Side-chain replacements in a minibinder against a MIP18 family-like protein

The target is a MIP18 family-like domain-containing protein from Betaproteobacteria.

Target sequence: MTKEAAAASDRSALDEEQVRDVLRQVIDPEVGRDIVSLGLVYRVEVAPGSLVIEMTMTSPACPMGDMIVDDVHAALARVLPDTIGPDIRLVWEPPWNPSMMDEATKQHFGWTPE

Starting binder sequence: SKEYKERLSDKLAEPFPEHRDVIKKIIEENGIDAVKAVIKYLIKNGEKKKVKEYFDPRLLKLLA

All structures and effects on binding described here are computed predictions, plausible but never measured.

1. The predicted effect of Asp33Glu on binding is favorable, and this variant becomes the baseline, the design on which further replacements are made and judged. The starting binder cannot be placed reliably on the target, so there are no earlier contacts to compare. The new glutamate, in a binder loop, only grazes target His108. It keeps the negative charge and reaches one methylene farther, but so faint a contact hardly explains the gain.

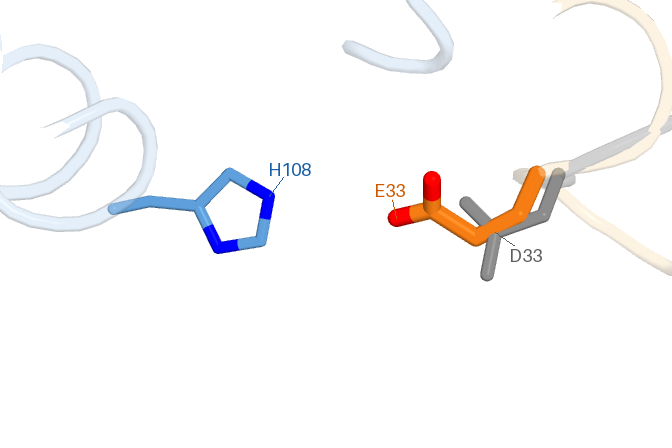
Asp33Glu beside target His108, with the old side chain in gray, the new one in orange and the target in blue. Each close-up shows one of several predicted models, with close polar atoms joined by dashes; some don't hold up in repeat predictions, and the text doesn't count them.

2. Following Arg7His, Val35Ile and Tyr54Val, the binder is predicted to bind far more weakly, and the baseline stands. In the baseline, Arg7 of helix 1 forms salt bridges with target Asp66 and Asp70 and lies against Met67. Binder Val35, in helix 3, rests on target Pro29 and Glu30, and binder Tyr54, in helix 4, on target Pro63. The variant has no dependable placement. Histidine, short and mostly uncharged, probably cannot keep the bridges, though any of these replacements could contribute.

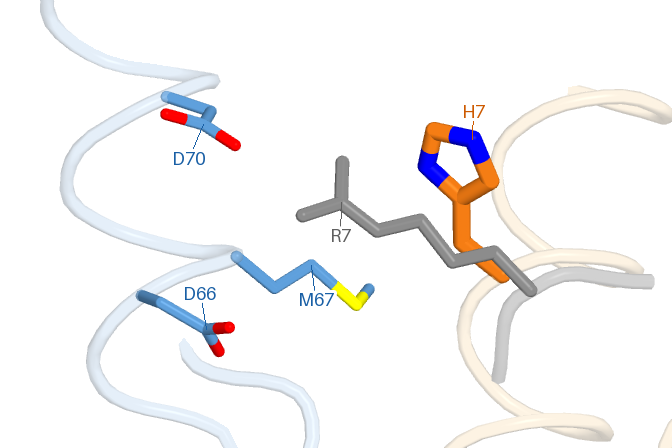
Arg7His with target Asp66, Met67 and Asp70.

3. For Arg7Pro with Leu63Ala, the prediction is severely impaired binding, and neither is kept. No clear binding position remains. Proline removes the charge that pairs with target Asp66 and Asp70 and, lacking a backbone amide hydrogen, may also distort helix 1. Binder Leu63, in helix 5, only brushes target Glu30, Val31 and Phe109, which makes the proline the likelier cause.

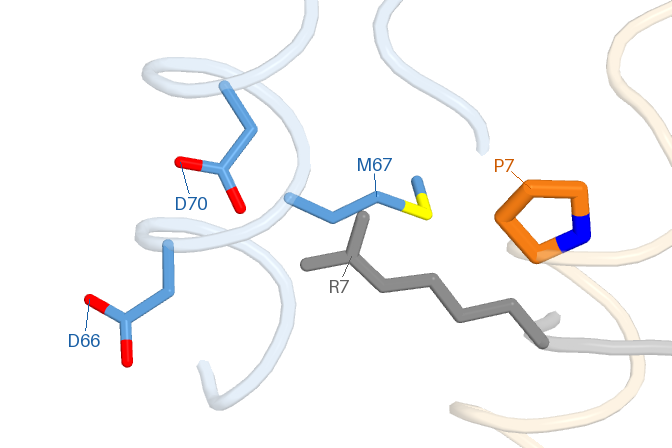
Arg7Pro with target Asp66, Met67 and Asp70.

4. The variant carrying Leu8Trp, Val35Tyr and Leu62Trp has far lower predicted affinity than the baseline and is discarded. In the baseline, Leu8 of helix 1 meets target Pro29 and Met64, while binder Val35 shares that proline. Binder Leu62, in helix 5, lies against target Met101 and Phe109. With large rings at all these positions, the binder no longer docks convincingly. Aromatic side chains can suit nonpolar surfaces, but here there may be too little room.

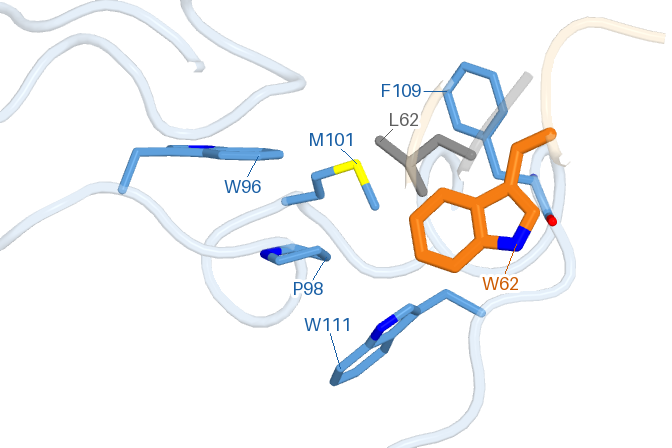
Leu62Trp with target Trp96, Pro98, Met101, Phe109 and Trp111.

5. The computed effect of Pro15Ala and Leu59Ile on binding is favorable, and both enter the baseline. Binder loop position 15 makes no lasting target contact in either form. In helix 5, Leu59 touches target Glu30 and Val31, whereas isoleucine, branched nearer the backbone, touches Val31, Thr58 and Trp96. Elsewhere, binder Tyr4 gains contact with target Pro29, binder Arg58 settles against target Trp96, and binder Lys61 forms a salt bridge with target Glu114, while binder Asp56 eases away from target Ser59. This suggests a small reseating of the interface, attributable to neither replacement alone.

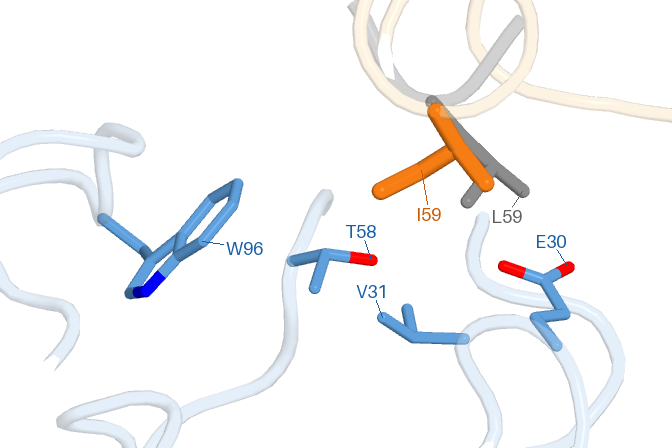
Leu59Ile with target Glu30, Val31, Thr58 and Trp96.

6. Following Leu8Val, Lys61His and Leu62Ile, the binder is expected to bind more weakly, so the baseline stays. Val8 keeps target Pro29 and Met67 but loses Met64. Binder Ile62 likewise keeps target Phe109 and Trp111 but loses Met101, and binder His61 gives up the bridge to target Glu114. Binder Arg7 trades target Asp66 and Asp70 for Asp71, and binder Lys11 loses its hydrogen bond to the backbone of target Pro63. New packing against target Pro63 and Asn97 apparently fails to compensate. Leucine's reach toward the methionines may matter at both nonpolar positions.

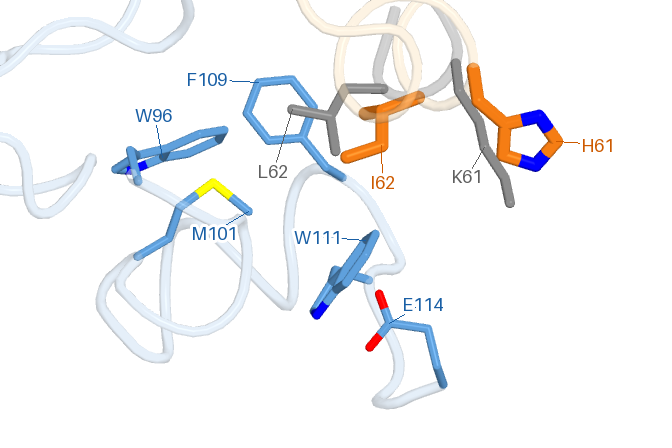
Leu62Ile and Lys61His with target Trp96, Met101, Phe109, Trp111 and Glu114.

7. For Val35Asn, the prediction is greatly impaired binding, and valine is retained. Valine lies against target Pro29 and Glu30. Asparagine hydrogen-bonds to the backbone of both but no longer packs against the proline. Other contacts shift too: binder Arg7 exchanges target Asp66 for Asp71, and binder Ile32 leaves target Gly32. Because this replacement is made alone, the loss traces to position 35. An amide must shed water to enter an interface, and its new hydrogen bonds probably do not repay both that cost and the lost nonpolar fit.

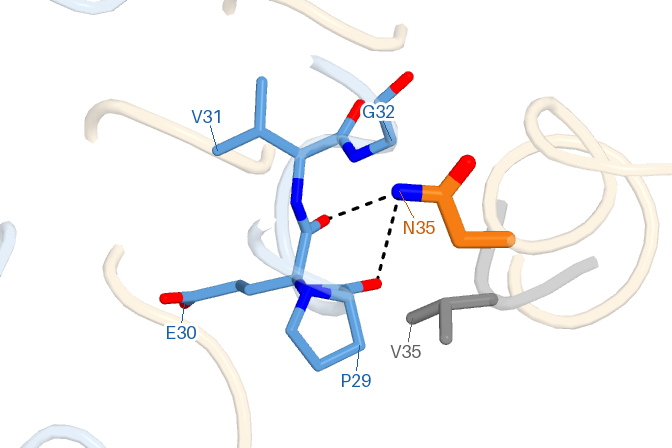
Val35Asn with target Pro29, Glu30, Val31 and Gly32.

8. The variant with Leu8Phe, Ile32Glu and Val35Ile has much lower computed affinity than the baseline and is dropped. Its position on the target is uncertain. Phenylalanine may crowd the space that Leu8 fills among target Pro29, Met64 and Met67, while glutamate puts a charge where the binder's loop rests on target Gly32. Val35Ile also appears in trial 2, so even an extra methyl group there may be unwelcome, although neither trial isolates it.

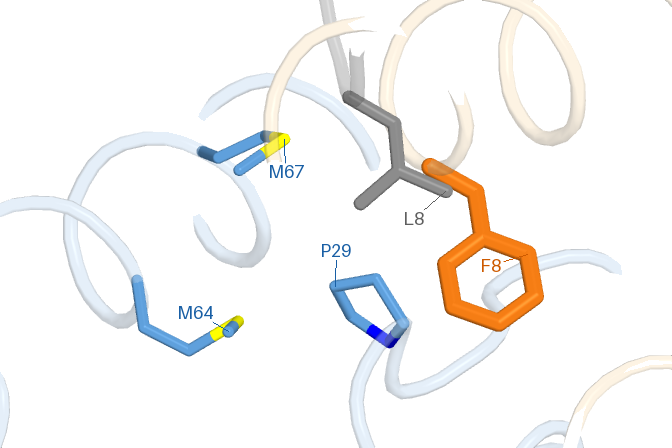
Leu8Phe with target Pro29, Met64 and Met67.

9. The predicted effect of Tyr4Arg, Asp56Arg and Ile59Thr on binding is strongly detrimental, and none is adopted. In the baseline, Tyr4 of helix 1 lies against target Pro29, Met67 and Asp71, and binder Ile59 against target Val31, Thr58 and Trp96. Binder loop residue Asp56 merely skims target Thr58 and Ser59. The variant finds no settled arrangement, plausibly because both packing side chains become more polar, though the charge reversal may also contribute.

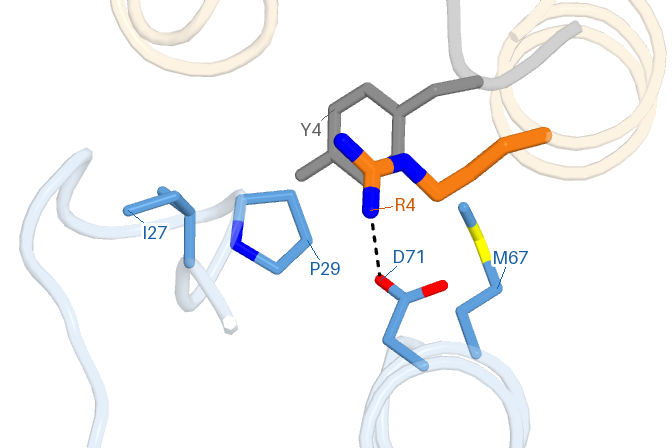
Tyr4Arg with target Ile27, Pro29, Met67 and Asp71.

10. Following Arg7Tyr, Val35Lys and Arg58Asn, the binder is predicted to bind far more weakly, leaving the baseline unchanged. No reliable complex emerges. Arg58, in helix 5, hydrogen-bonds in the baseline to the backbone of target Thr58 and Trp96 and lies along that tryptophan, a span probably beyond asparagine. Tyrosine cannot reproduce the salt bridges of binder Arg7, and lysine brings charge to position 35, where a neutral amide already fares badly.

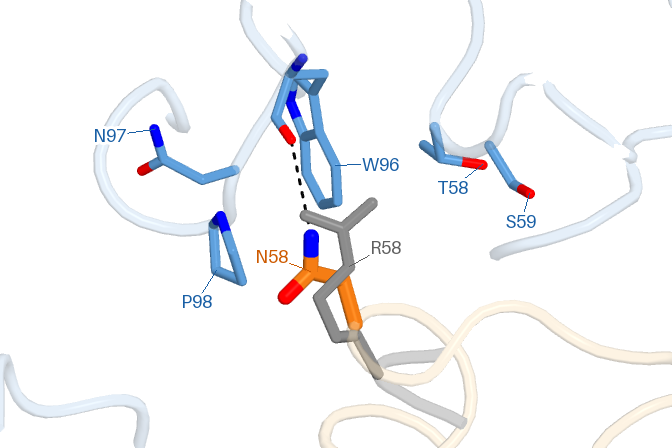
Arg58Asn with target Thr58, Ser59, Trp96, Asn97 and Pro98.

11. For Tyr4Trp, Leu8Tyr and Ile59Lys, modelled binding is severely impaired, and the set is rejected. The variant cannot be positioned with confidence, so only the old contacts offer clues. Both helix 1 replacements add bulk against target Pro29 and Met67, and lysine places a charge where isoleucine meets target Val31 and Trp96. Either crowding or the burial of that charge could account for the loss.

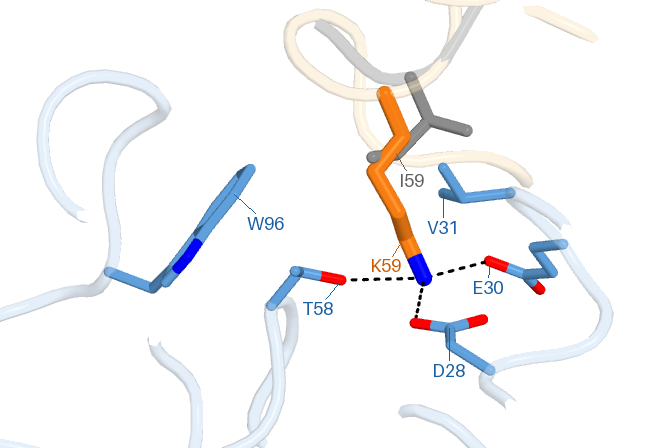
Ile59Lys with target Asp28, Glu30, Val31, Thr58 and Trp96.

12. The variant combining Ile32Ser, Tyr54Val and Ile59His has far lower expected affinity, and the baseline holds. The original side chains cover separate parts of the target: Gly32, Pro63 and the patch around Val31 and Trp96, respectively. Serine and valine are smaller than the residues they replace, and histidine is flatter and more polar. Weakening several supports at once may be why no definite binding geometry survives.

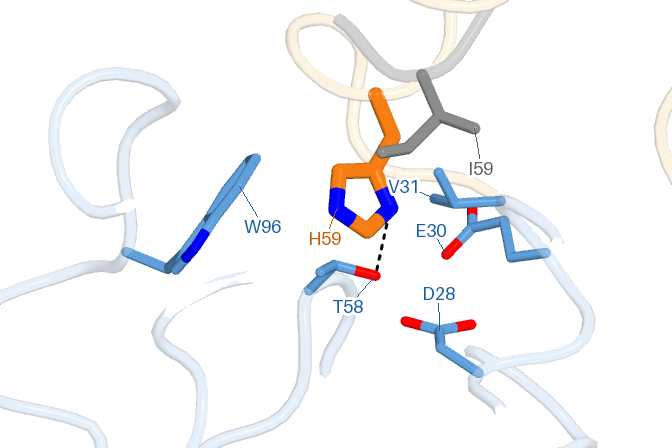
Ile59His with target Asp28, Glu30, Val31, Thr58 and Trp96.

13. The modelled effect of Arg7Lys and Ile32Glu on binding is strongly detrimental, and neither is carried forward. Lys7 still touches target Met67 but pairs with Asp71 in place of Asp66 and Asp70. Binder Glu32 exchanges the packing against target Gly32 for a salt bridge with target Arg33. Both new residues thus find charged partners without rescuing the design. Arginine's broad guanidinium group, a nonpolar contact at binder position 32, or both seem to be worth more.

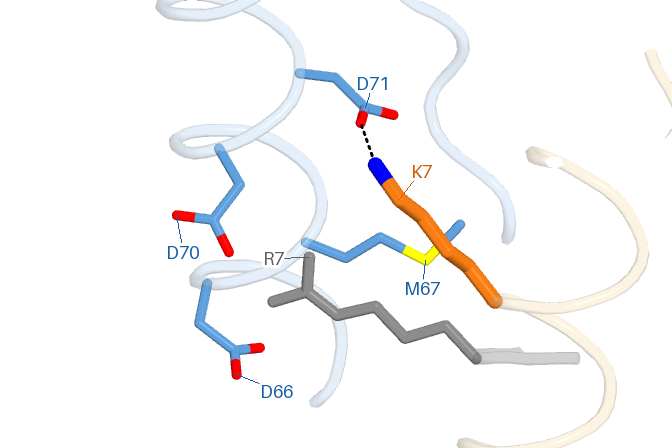
Arg7Lys with target Asp66, Met67, Asp70 and Asp71.

14. Following Ile59Arg and Leu63Lys, the binder is expected to bind much more weakly, and the baseline remains. Both helix 5 positions lie near target Val31, Ile59 in firm contact and Leu63 only lightly. Positive charges might seem to suit the adjacent target Glu30, yet the variant has no trustworthy placement. The nonpolar surroundings, including target Trp96 and Phe109, probably count for more than that acid.

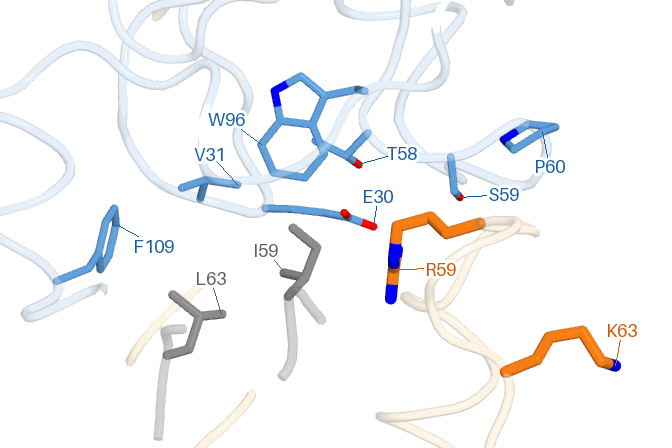
Ile59Arg and Leu63Lys, overlaid on the baseline's pose, with target residues including Glu30, Val31, Trp96 and Phe109.

15. For Ile59Leu, the prediction is essentially unaltered binding, and the baseline keeps isoleucine. Leucine retains target Val31 and Thr58 and exchanges Trp96 for Glu30. Among other shifts, binder Arg7 moves from target Asp66 and Asp70 to Asp71, and binder Val35 gains target Met64. Either aliphatic isomer appears to serve, so Leu59Ile alone is unlikely to explain trial 5. It also seems that binder Arg7 can change acidic partners without a net penalty.

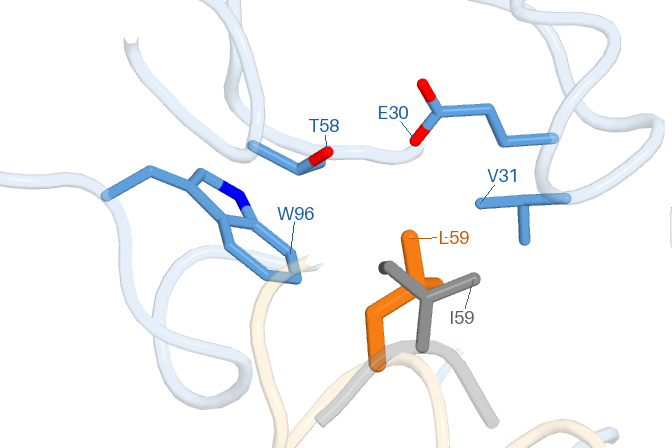
Ile59Leu with target Glu30, Val31, Thr58 and Trp96.

16. The variant bearing Ala37Lys, Tyr54Phe and Ile59Leu has far lower predicted affinity than the baseline and is set aside. It lacks a well-defined bound position, which the old contacts do not explain. Ala37, in helix 3, has no persistent target contact, phenylalanine preserves the ring that meets target Pro63, and Ile59Leu alone is neutral. An indirect effect of the lysine on the binder's fold is one possibility.

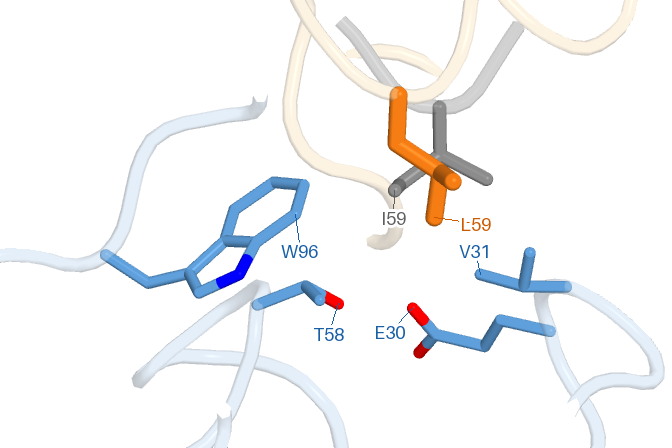
Ile59Leu beside target Glu30, Val31, Thr58 and Trp96.

17. The predicted effect of Ala15Pro, Glu53Asp and Ala64Gln on binding is favorable, and all three join the baseline. Binder position 15, which regains its original proline, lies in a loop, position 53 in helix 4 and position 64 at the chain's end. None touches the target steadily before or after. Binder Ile59 gains target Glu30 while binder Tyr4 loses target Pro29, an exchange that leaves the improvement unexplained.

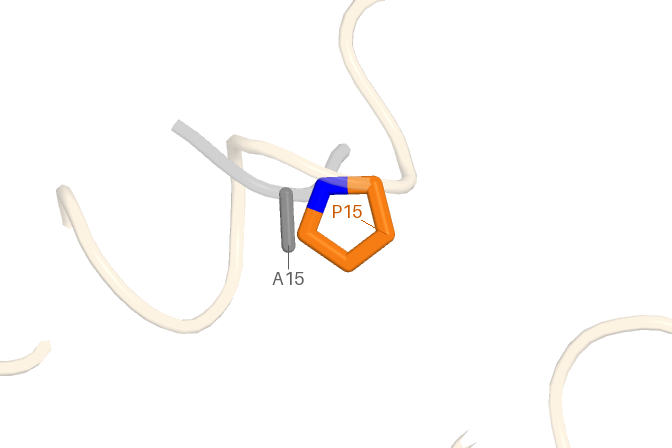
Ala15Pro, with no target residue near enough to be drawn.

18. Following Leu12Val, Ile32Val and Tyr54Phe, the binder is predicted to bind more strongly, and this variant becomes the baseline. In helix 1, the shorter Val12 draws back from target Met64, which binder Lys11 now contacts. Binder Val32 keeps target Gly32 and adds Ile27. Binder Phe54 still rests on target Pro63, suggesting that the hydroxyl is dispensable and that its removal alone does not explain trial 16. Slight trimming may let the surfaces fit more closely, but the individual contributions cannot be separated.

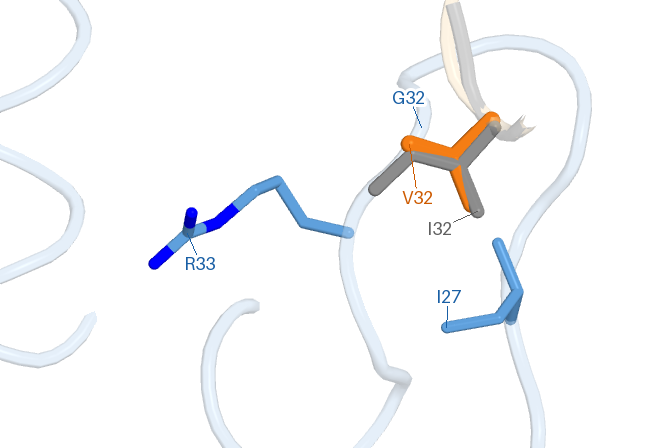
Ile32Val with target Ile27, Gly32 and Arg33.

19. For Lys11Leu, Val32Leu and Arg58Val, computed binding is impaired, and the baseline is retained. Leu11 preserves packing against target Met64 and Met67 but forfeits lysine's salt bridge to Asp66 and hydrogen bond to the Pro63 backbone. Binder Val58 touches target Pro98, giving up the backbone hydrogen bonds to Thr58 and Trp96 and the packing against that tryptophan. Binder Leu32 keeps the same partners as valine. The loss therefore probably stems from removing long basic residues, whose stems pack while their tips make polar bonds.

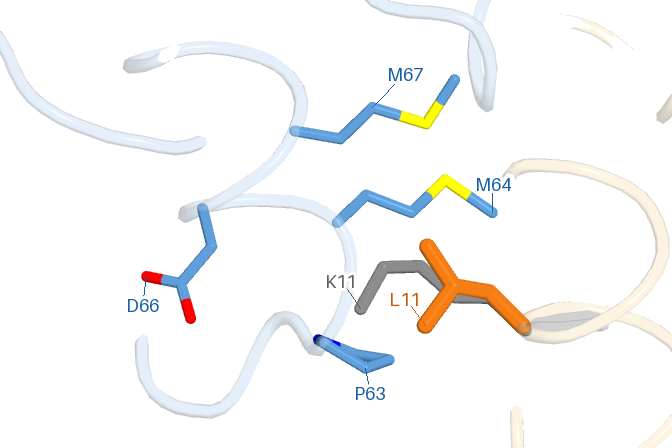
Lys11Leu with target Pro63, Met64, Asp66 and Met67.

The best design overall is that of trial 18, which has a confidently modelled interface and is predicted to bind far better than the start. It carries Leu12Val, Ile32Val, Asp33Glu, Glu53Asp, Tyr54Phe, Leu59Ile and Ala64Gln.

Final binder sequence: SKEYKERLSDKVAEPFPEHRDVIKKIIEENGVEAVKAVIKYLIKNGEKKKVKDFFDPRILKLLQ

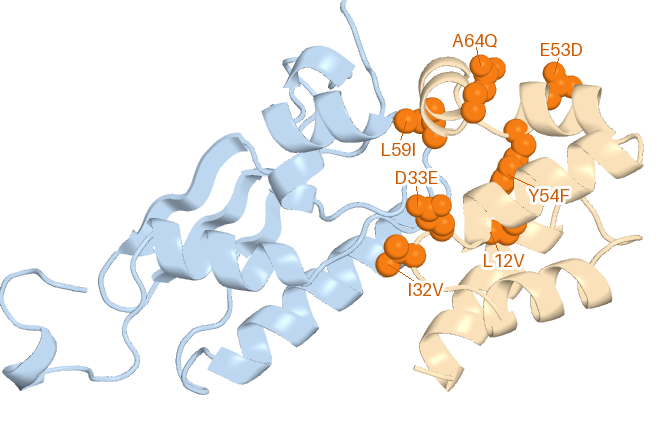
The final complex, with the target in pale blue, the binder in pale orange and the side chains that differ from the start as orange spheres.

Against this target, the predictions favor closely fitted nonpolar side chains accompanied by long basic ones. Binder Leu8 and Val35 share target Pro29, with the leucine also reaching Met64 and Met67. A small aliphatic residue at binder position 32 suits target Ile27 and Gly32, and aromatic rings at binder positions 4 and 54 cover target Met67 and Pro63, respectively. In helix 5, isoleucine or leucine at position 59 joins Leu63 on target Val31, while binder Leu62 fits target Met101, Phe109 and Trp111.

For the polar contacts, the predictions favor binder Arg7 and Lys11 facing the target's acidic helix around Asp66 and Asp70, binder Arg58 reaching the backbone of target Thr58 and Trp96, and binder Lys61 opposite target Glu114. They disfavor shortening these basic residues, putting large rings at binder positions 8, 35 and 62, and placing polar or charged groups at binder positions 32, 35 and 59, even where a new hydrogen bond or salt bridge results. The preference for valine over asparagine at 35 and the tolerance of leucine at 59 rest on single replacements; the rest is inferred from contacts and from replacements made together.